Designing a nanobody against a Thermaceae c-type cytochrome

The target is a c-type cytochrome from Thermaceae: MARKAAPWLPTVLLLALALALGQGGPQAQPKAPSPQAQQLELGKQTYQKHCASCHDQGALVLVGKDPLNRLTRYRTAKGLFDYLTIAMPPTNPGGLKDEEYWALIAFILAENKILPPDVVVGQGNGAQIPIRPPGP

The starting nanobody, numbered sequentially along its chain: QVQLQESGGGLVQAGGSLRLSCAASGSSSNINVFGWYRQAPGKQRELVAVIAKTKTLSADSVKGRFTISRDNAKNTVYLQMDSLRPEDTAVYYCNAEQFGPTFEDYWGQGTQVTVSS

Computed backbone of the complex, before any changes:
């Protein structure tokens, strides 16, 4: 027994499915992360990979309670960059990419609530980004 | 514990030279970073120069005039200061950082450098 299917039934079903999909509610689109958010994510990942094992263990805390007393000696994001590239990490000083050091600095400043909004920290602006406590 | 003793400060005329020394004693093996910092009256303490194992960094204001060096056998850091200017007047502090199971950060008592015009 041959079953007869109308030749347009597959086409109508495809059109109806396409119309149903095309007339469904608007597809939610995730908002793209800002350039600062992208830098902060790199900074967080770099910190966890290369820094956290020492700096989260109570020796010299870079985020949280009172870390800014240590950091203000470098005066600016560029000052901190210059220090990190010769001294950190201790097992391979200066061994990270420059982009990773800038992202680390952005992350540390953000965690200490002194990173300006919408700033991507780098060689072009690092000397103008101060490291000092926020106001009371 | 590490103790730091600075020496070599004093009064000098502009254009002159001084050499600061800082000897580390106590549990002072494996000092990873030596540094010199300075504090002028009414200003924050600022980085002048640091030396890790072999790499050095100097503040832009002193590049070409100041040279940091270290003698690991003596656990001593030096700052050669040439072409001194009145704005170099400050208390100069030695700093040592020791990276071990804990991070240790030690400071000297400071030595006065005064540059007269």
């Amino acid at each position: 027994m041959a079953r007869k299917a109308a030749p347009w039934l597959p086409t109508v079903l495809l059109l109806a499915l396409a119309l149903a999909l095309g007339q469904g509610g608007p597809q939610a689109q995730p908002k793209a992360p800002s350039p600062q958010a992208q830098q902060l994510e790199l900074g967080k990942q770099t910190y966890q990979k290369h820094c956290a094992s020492c700096h989260d263990q109570g020796a010299l805390v870079l985020v949280g309670k009172d870390p800014l007393n240590r950091l203000t000696r470098y005066r600016t994001a560029k000052g901190l960059f210059d220090y990190l590239t010769i001294a950190m990490p201790p097992t391979n000083p200066g061994g990270l990419k420059d982009e990773e050091y800038w992202a680390l600095i952005a992350f540390i400043l953000a965690e200490n609530k002194i990173l300006p909004p919408d700033v991507v920290v780098g060689q072009g602006n690092g000397a103008q980004i101060p490291i000092r406590p926020p106001g009371p | 514990q590490v103790q730091l003793q600075e020496s070599g400060g004093g009064l000098v005329q502009a254009g002159g030279s001084l050499r600061l020394s800082c000897a580390a004693s106590g549990s002072s093996s494996n000092i990873n970073v030596f540094g010199w910092y300075r504090q002028a009256p009414g200003k924050q303490r600022e980085l002048v120069a640091v030396i890790a194992k072999t790499k050095t960094l100097s503040a832009d204001s002193v590049k070409g005039r100041f040279t940091i060096s270290r003698d690991n056998a003596k656990n001593t850091v030096y700052l050669q200061m040439d072409s001194l200017r009145p704005e170099d007047t400050a208390v100069y502090y030695c700093n040592a950082e020791q990276f071990g199971p804990t991070f240790e950060d030690y400071w000297g008592q400071g030595t006065q450098v005064t540059v007269s015009s």

All structures and binding outcomes here are computed, and none has been tested by experiment.

Is F103Y, in the nanobody's CDR3, likely to hurt the interaction? No, predicted binding stays about the same. F103 rests against target A59 and L60, while tyrosine lies against target R70. The nanobody's Y37 and N95 gain hydrogen bonds to target R73, but with no net benefit, so the starting design stays.

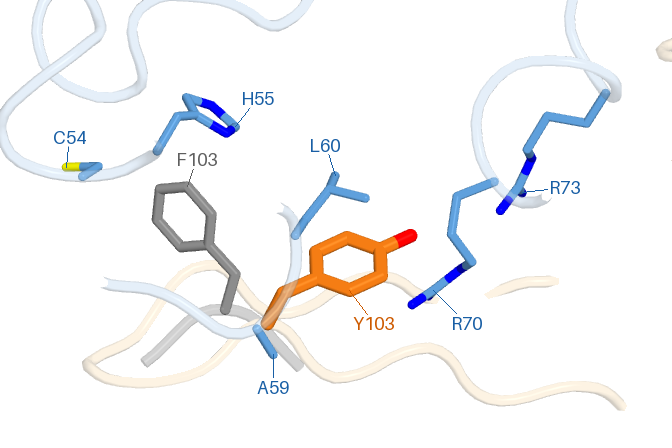
F103Y near target A59, L60 and R70, with the old side chain gray, the new one orange and target residues blue. Each close-up shows one of several predicted models, with close polar atoms joined by dashes; some don't hold up in repeat predictions, and the text doesn't count them.

Should we worry that A52N in CDR2 might wreck binding? No, it is predicted to enhance it. Alanine only grazes target I86, whereas asparagine sits against it and hydrogen-bonds to its backbone. That bond probably helps anchor the loop, and the nanobody's V33 also gains contact with target A87. Although framework D60 now lies near the like-charged target D82, this variant becomes the best design so far.

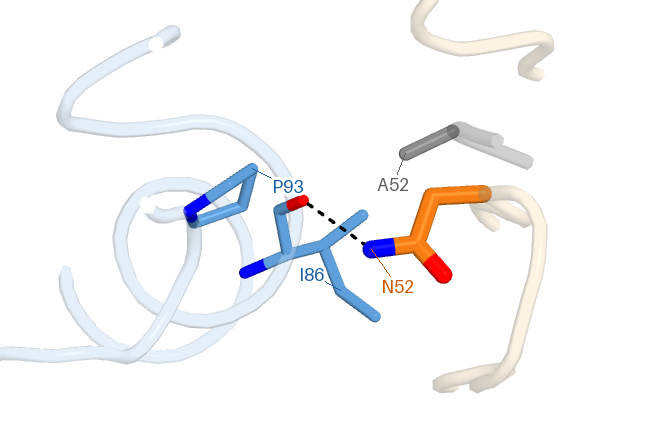
A52N with target I86 and P93.

Are F99W and D105Y, both in CDR3, tolerated without loss of affinity? No, predicted affinity falls. Tryptophan keeps phenylalanine's contacts with target A87 and P90 but loses M88. Y105 leans on target L60 and R70, giving up aspartate's salt bridges to R70 and R73. Removing an acid beside these arginines is a plausible cause, though the two effects cannot be separated. Neither replacement is kept.

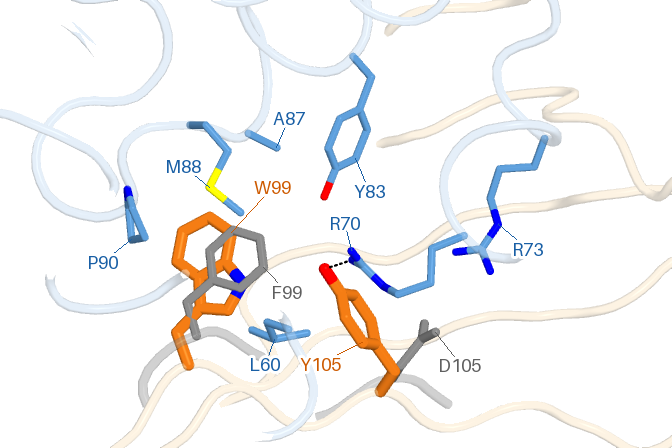
F99W and D105Y with target R70, R73, A87, M88 and P90.

Is K55R in CDR2, together with D105E, an upgrade over the best design so far? Yes, it is a predicted upgrade. Arginine keeps lysine's contact with target I86 and adds a hydrogen bond to the backbone of target T85. The longer glutamate preserves the salt bridges to target R70 and R73. The new bond may explain the gain, but either replacement could contribute, and both carry forward.

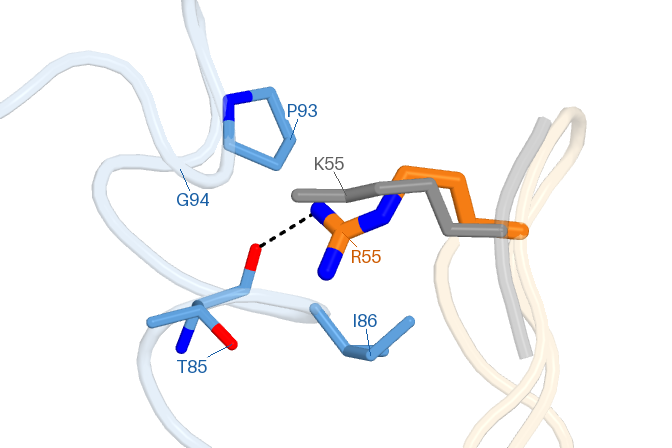
K55R with target T85, I86, P93 and G94.

Could N32H in CDR1 harm the interaction? No, it probably stays the same. Asparagine has no lasting contact, while histidine hydrogen-bonds to the backbone of target A87 and touches A87 and P90. Meanwhile, the nanobody's F99 trades target A87 and M88 for T91, which may offset the gain. The replacement is set aside.

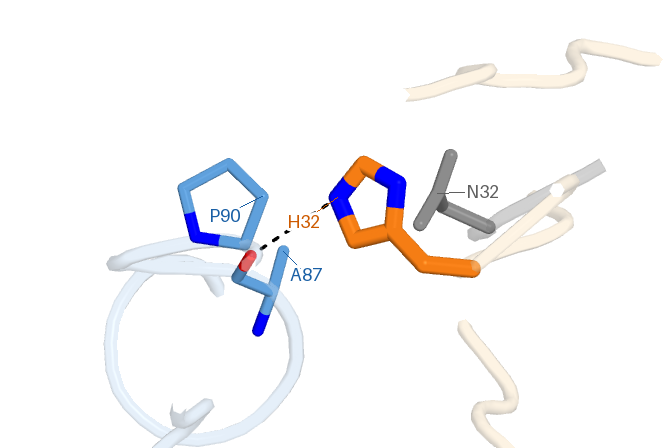
N32H with target A87 and P90.

Is there reason to fear for binding with T56I in CDR2 and F103V? Yes, binding is predicted to worsen. Either residue at 56 only skims target I86. Position 103 moves from target L60 and R70 to H55 and L60, forming backbone hydrogen bonds with target C54 and A59. Elsewhere, the nanobody's N52 loses its close fit against target I86, and its D60 loses a salt bridge to target K78. These losses may outweigh the gains, and the pair is dropped.

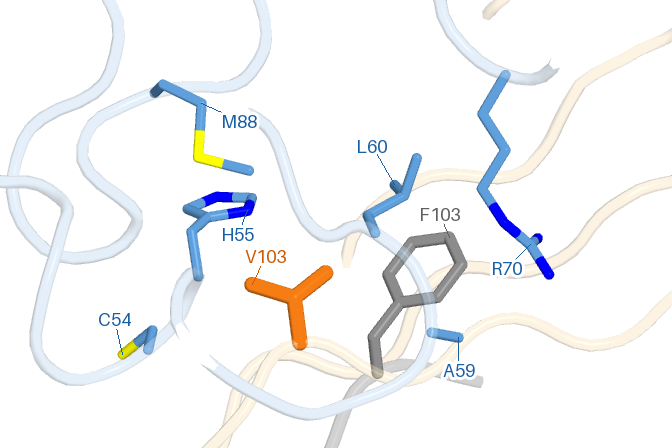
F103V with target C54, H55, A59, L60 and R70.

Can the nanobody take R55P without losing affinity? No, the model shows a loss. Proline still touches target I86 but cannot donate arginine's hydrogen bond to the target T85 backbone. Its rigid ring may also reshape the loop, since the nanobody's N52 and V33 lose packing against target I86 and A87, respectively. R55 stays.

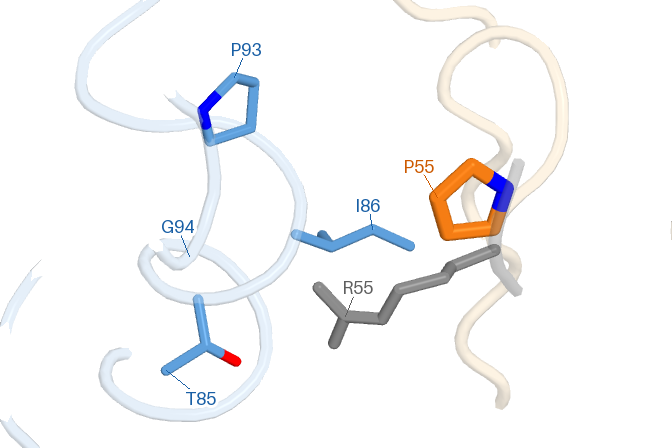
R55P with target T85 and I86.

Does N32H combined with L57K in CDR2 improve on the best design so far? Yes, predicted binding improves. H32 again hydrogen-bonds to the target A87 backbone and touches P90. Lysine's long chain keeps leucine's contacts with target D82 and I86, while its charged tip adds a salt bridge to D82. Since N32H alone made little difference, L57K probably drives the gain, perhaps with help from histidine. Both are kept.

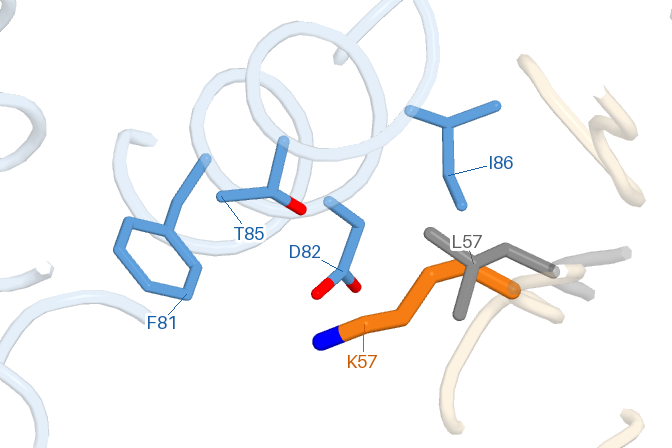
L57K with target D82, T85 and I86.

Are V33I in CDR1 and T56D likely to weaken the interaction? No, it is expected to hold about steady. Isoleucine meets target A87 just as valine does, and position 56 still hardly reaches target I86. The nanobody's H32 loses its hydrogen bond to target A87 at no evident cost. Neither replacement is adopted.

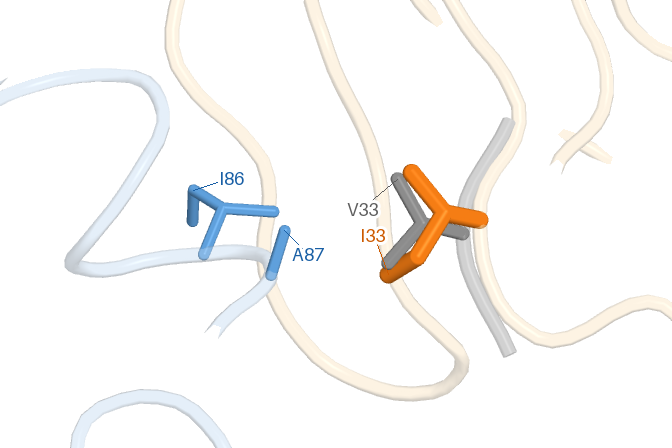
V33I with target I86 and A87.

Should F103V on its own worry us? No, it seems to leave predicted binding alone. In the best design so far, F103 lies against target M88 and P90. Valine touches target L60 instead, and the nanobody's E105 loses its salt bridge to target R70. This hints that the earlier setback involved T56I, although the surrounding design has since changed. F103 remains.

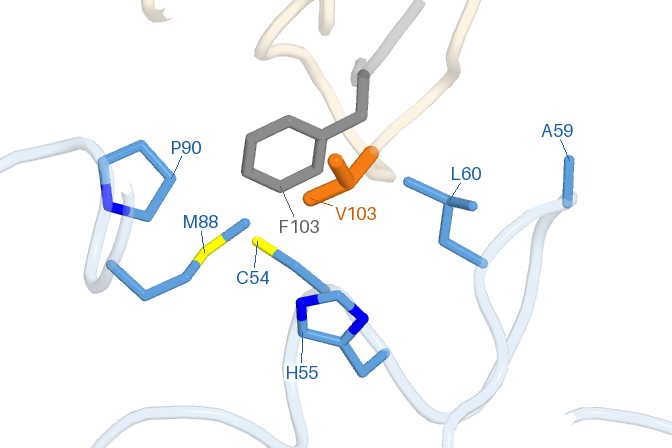
F103V with target L60, M88 and P90.

Is F99Y tolerated? Yes, with predicted affinity about unchanged. Tyrosine keeps the contact with target P90 and loses the one with T91, suggesting that the latter matters little. The added hydroxyl finds no partner on the target, and F99 stays.

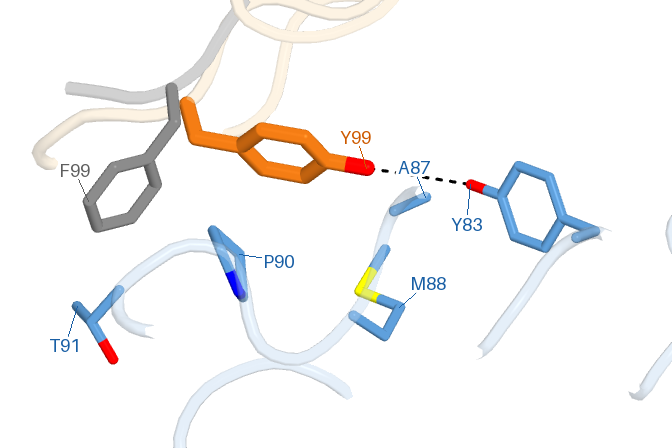
F99Y with target P90 and T91.

Are I51W and N52I, both in CDR2, a step up? No, they are a large predicted downgrade. I51 only brushes target I86, and tryptophan makes no stable target contact. I52 touches target I86, A87 and P93, but its hydrocarbon side chain cannot replace asparagine's hydrogen bond to the I86 backbone. That loss, or strain from the bulky tryptophan, could be responsible. Both are discarded.

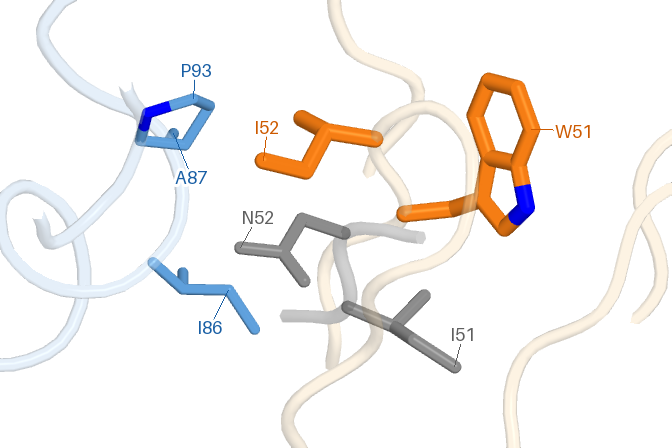
N52I and I51W with target I86, A87 and P93.

Would Q98I and F99P in CDR3 hurt the interaction? No, it probably stays much the same. Neither residue at 98 engages the target consistently. P99 still meets target P90, so an aromatic ring seems dispensable here. The contact with target T91 and the salt bridge from nanobody E105 to target R70 disappear with little effect. The pair is not retained.

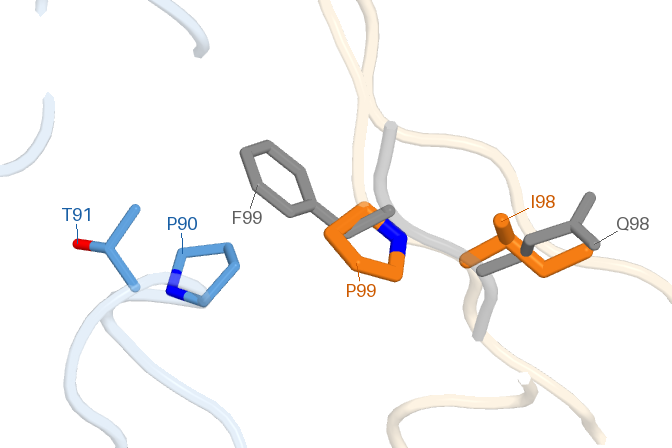
F99P and Q98I with target P90 and T91.

Is F103W a cause for concern? No, modelled binding hardly moves. The larger ring gives up phenylalanine's fit against target M88 and P90 and only grazes M88, so that fit appears to contribute little. F103 is kept.

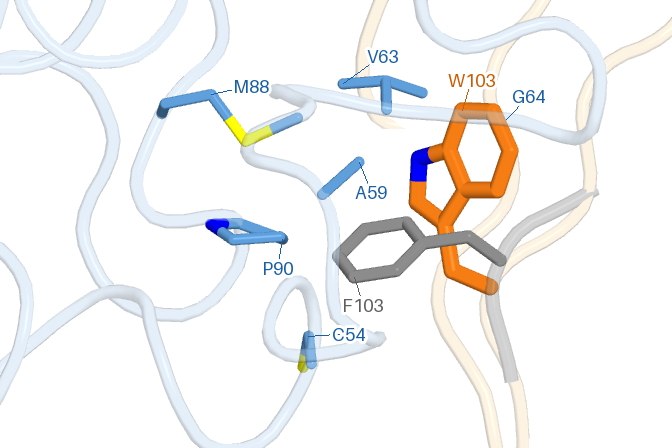
F103W with target M88 and P90.

Does affinity survive N52I together with R55T? No, it is predicted to drop sharply. Both new residues touch target I86, and I52 also reaches A87, but the hydrogen bonds to the target I86 and T85 backbone are gone. Both variants containing N52I fare very poorly, which suggests that greasy contact cannot substitute for asparagine's bond, though N52I is never tested alone. N52 and R55 stay.

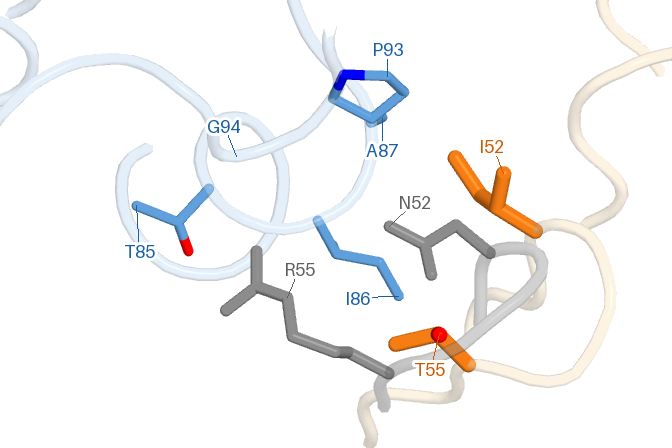
N52I and R55T with target T85, I86 and A87.

Do S58G in CDR2 and F103G make an upgrade? No, they are a sideways move in the predictions. Position 58 stays at the fringe of target D82. G103 leaves target M88 and P90 and scarcely reaches L60, again suggesting that this side chain is optional. Neither replacement carries forward.

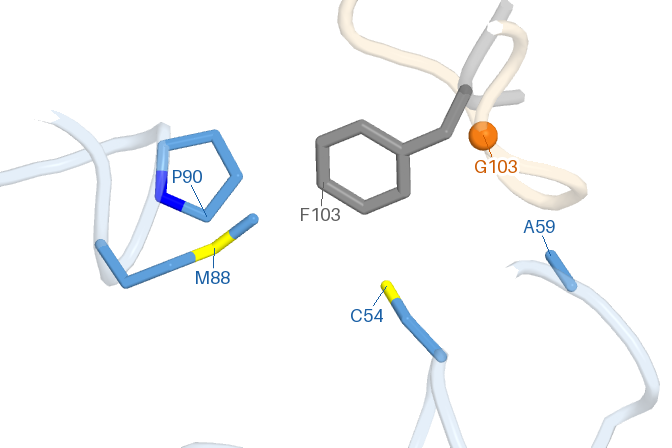
F103G with target C54, A59, M88 and P90.

The best design overall carries N32H, A52N, K55R, L57K and D105E. It has a confidently modelled interface and is predicted to bind far better than the start.

Its sequence is: QVQLQESGGGLVQAGGSLRLSCAASGSSSNIHVFGWYRQAPGKQRELVAVINKTRTKSADSVKGRFTISRDNAKNTVYLQMDSLRPEDTAVYYCNAEQFGPTFEEYWGQGTQVTVSS

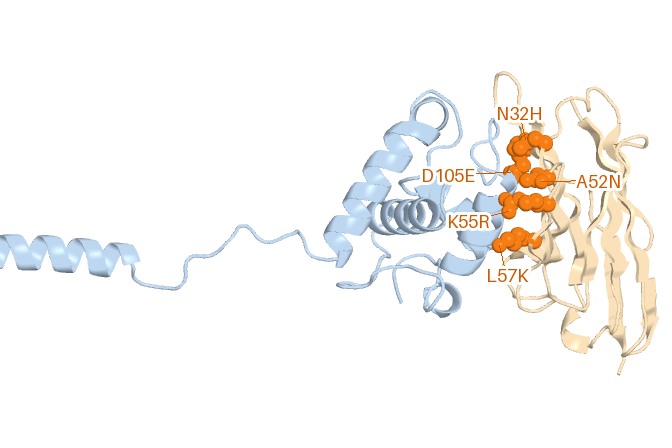
The final complex, with the target pale blue, the nanobody pale orange and side chains that differ from the start as orange spheres.

Against this target, the predictions favor a CDR2 that combines packing with polar bonds along the helix spanning target D82 to A87. That means asparagine at nanobody position 52 and arginine at 55 to bond with the target backbone, and lysine at 57 to pair with target D82. Histidine at 32 fits beside target A87, though it brings no gain alone. The nanobody's acidic E97 and E105 complement target R70 and R73, while its Y37, L47, V50 and W107 supply hydrophobic contact around target R73, Y74, Y83 and I86, although only 105 among these is varied.

Nanobody positions 99 and 103 accept quite different side chains, but none tried brings a predicted gain. The predictions argue against proline at 55 and, less directly, against tyrosine in place of the acid at 105. Above all, they disfavor variants that trade the hydrogen bond at 52 for more hydrophobic contact.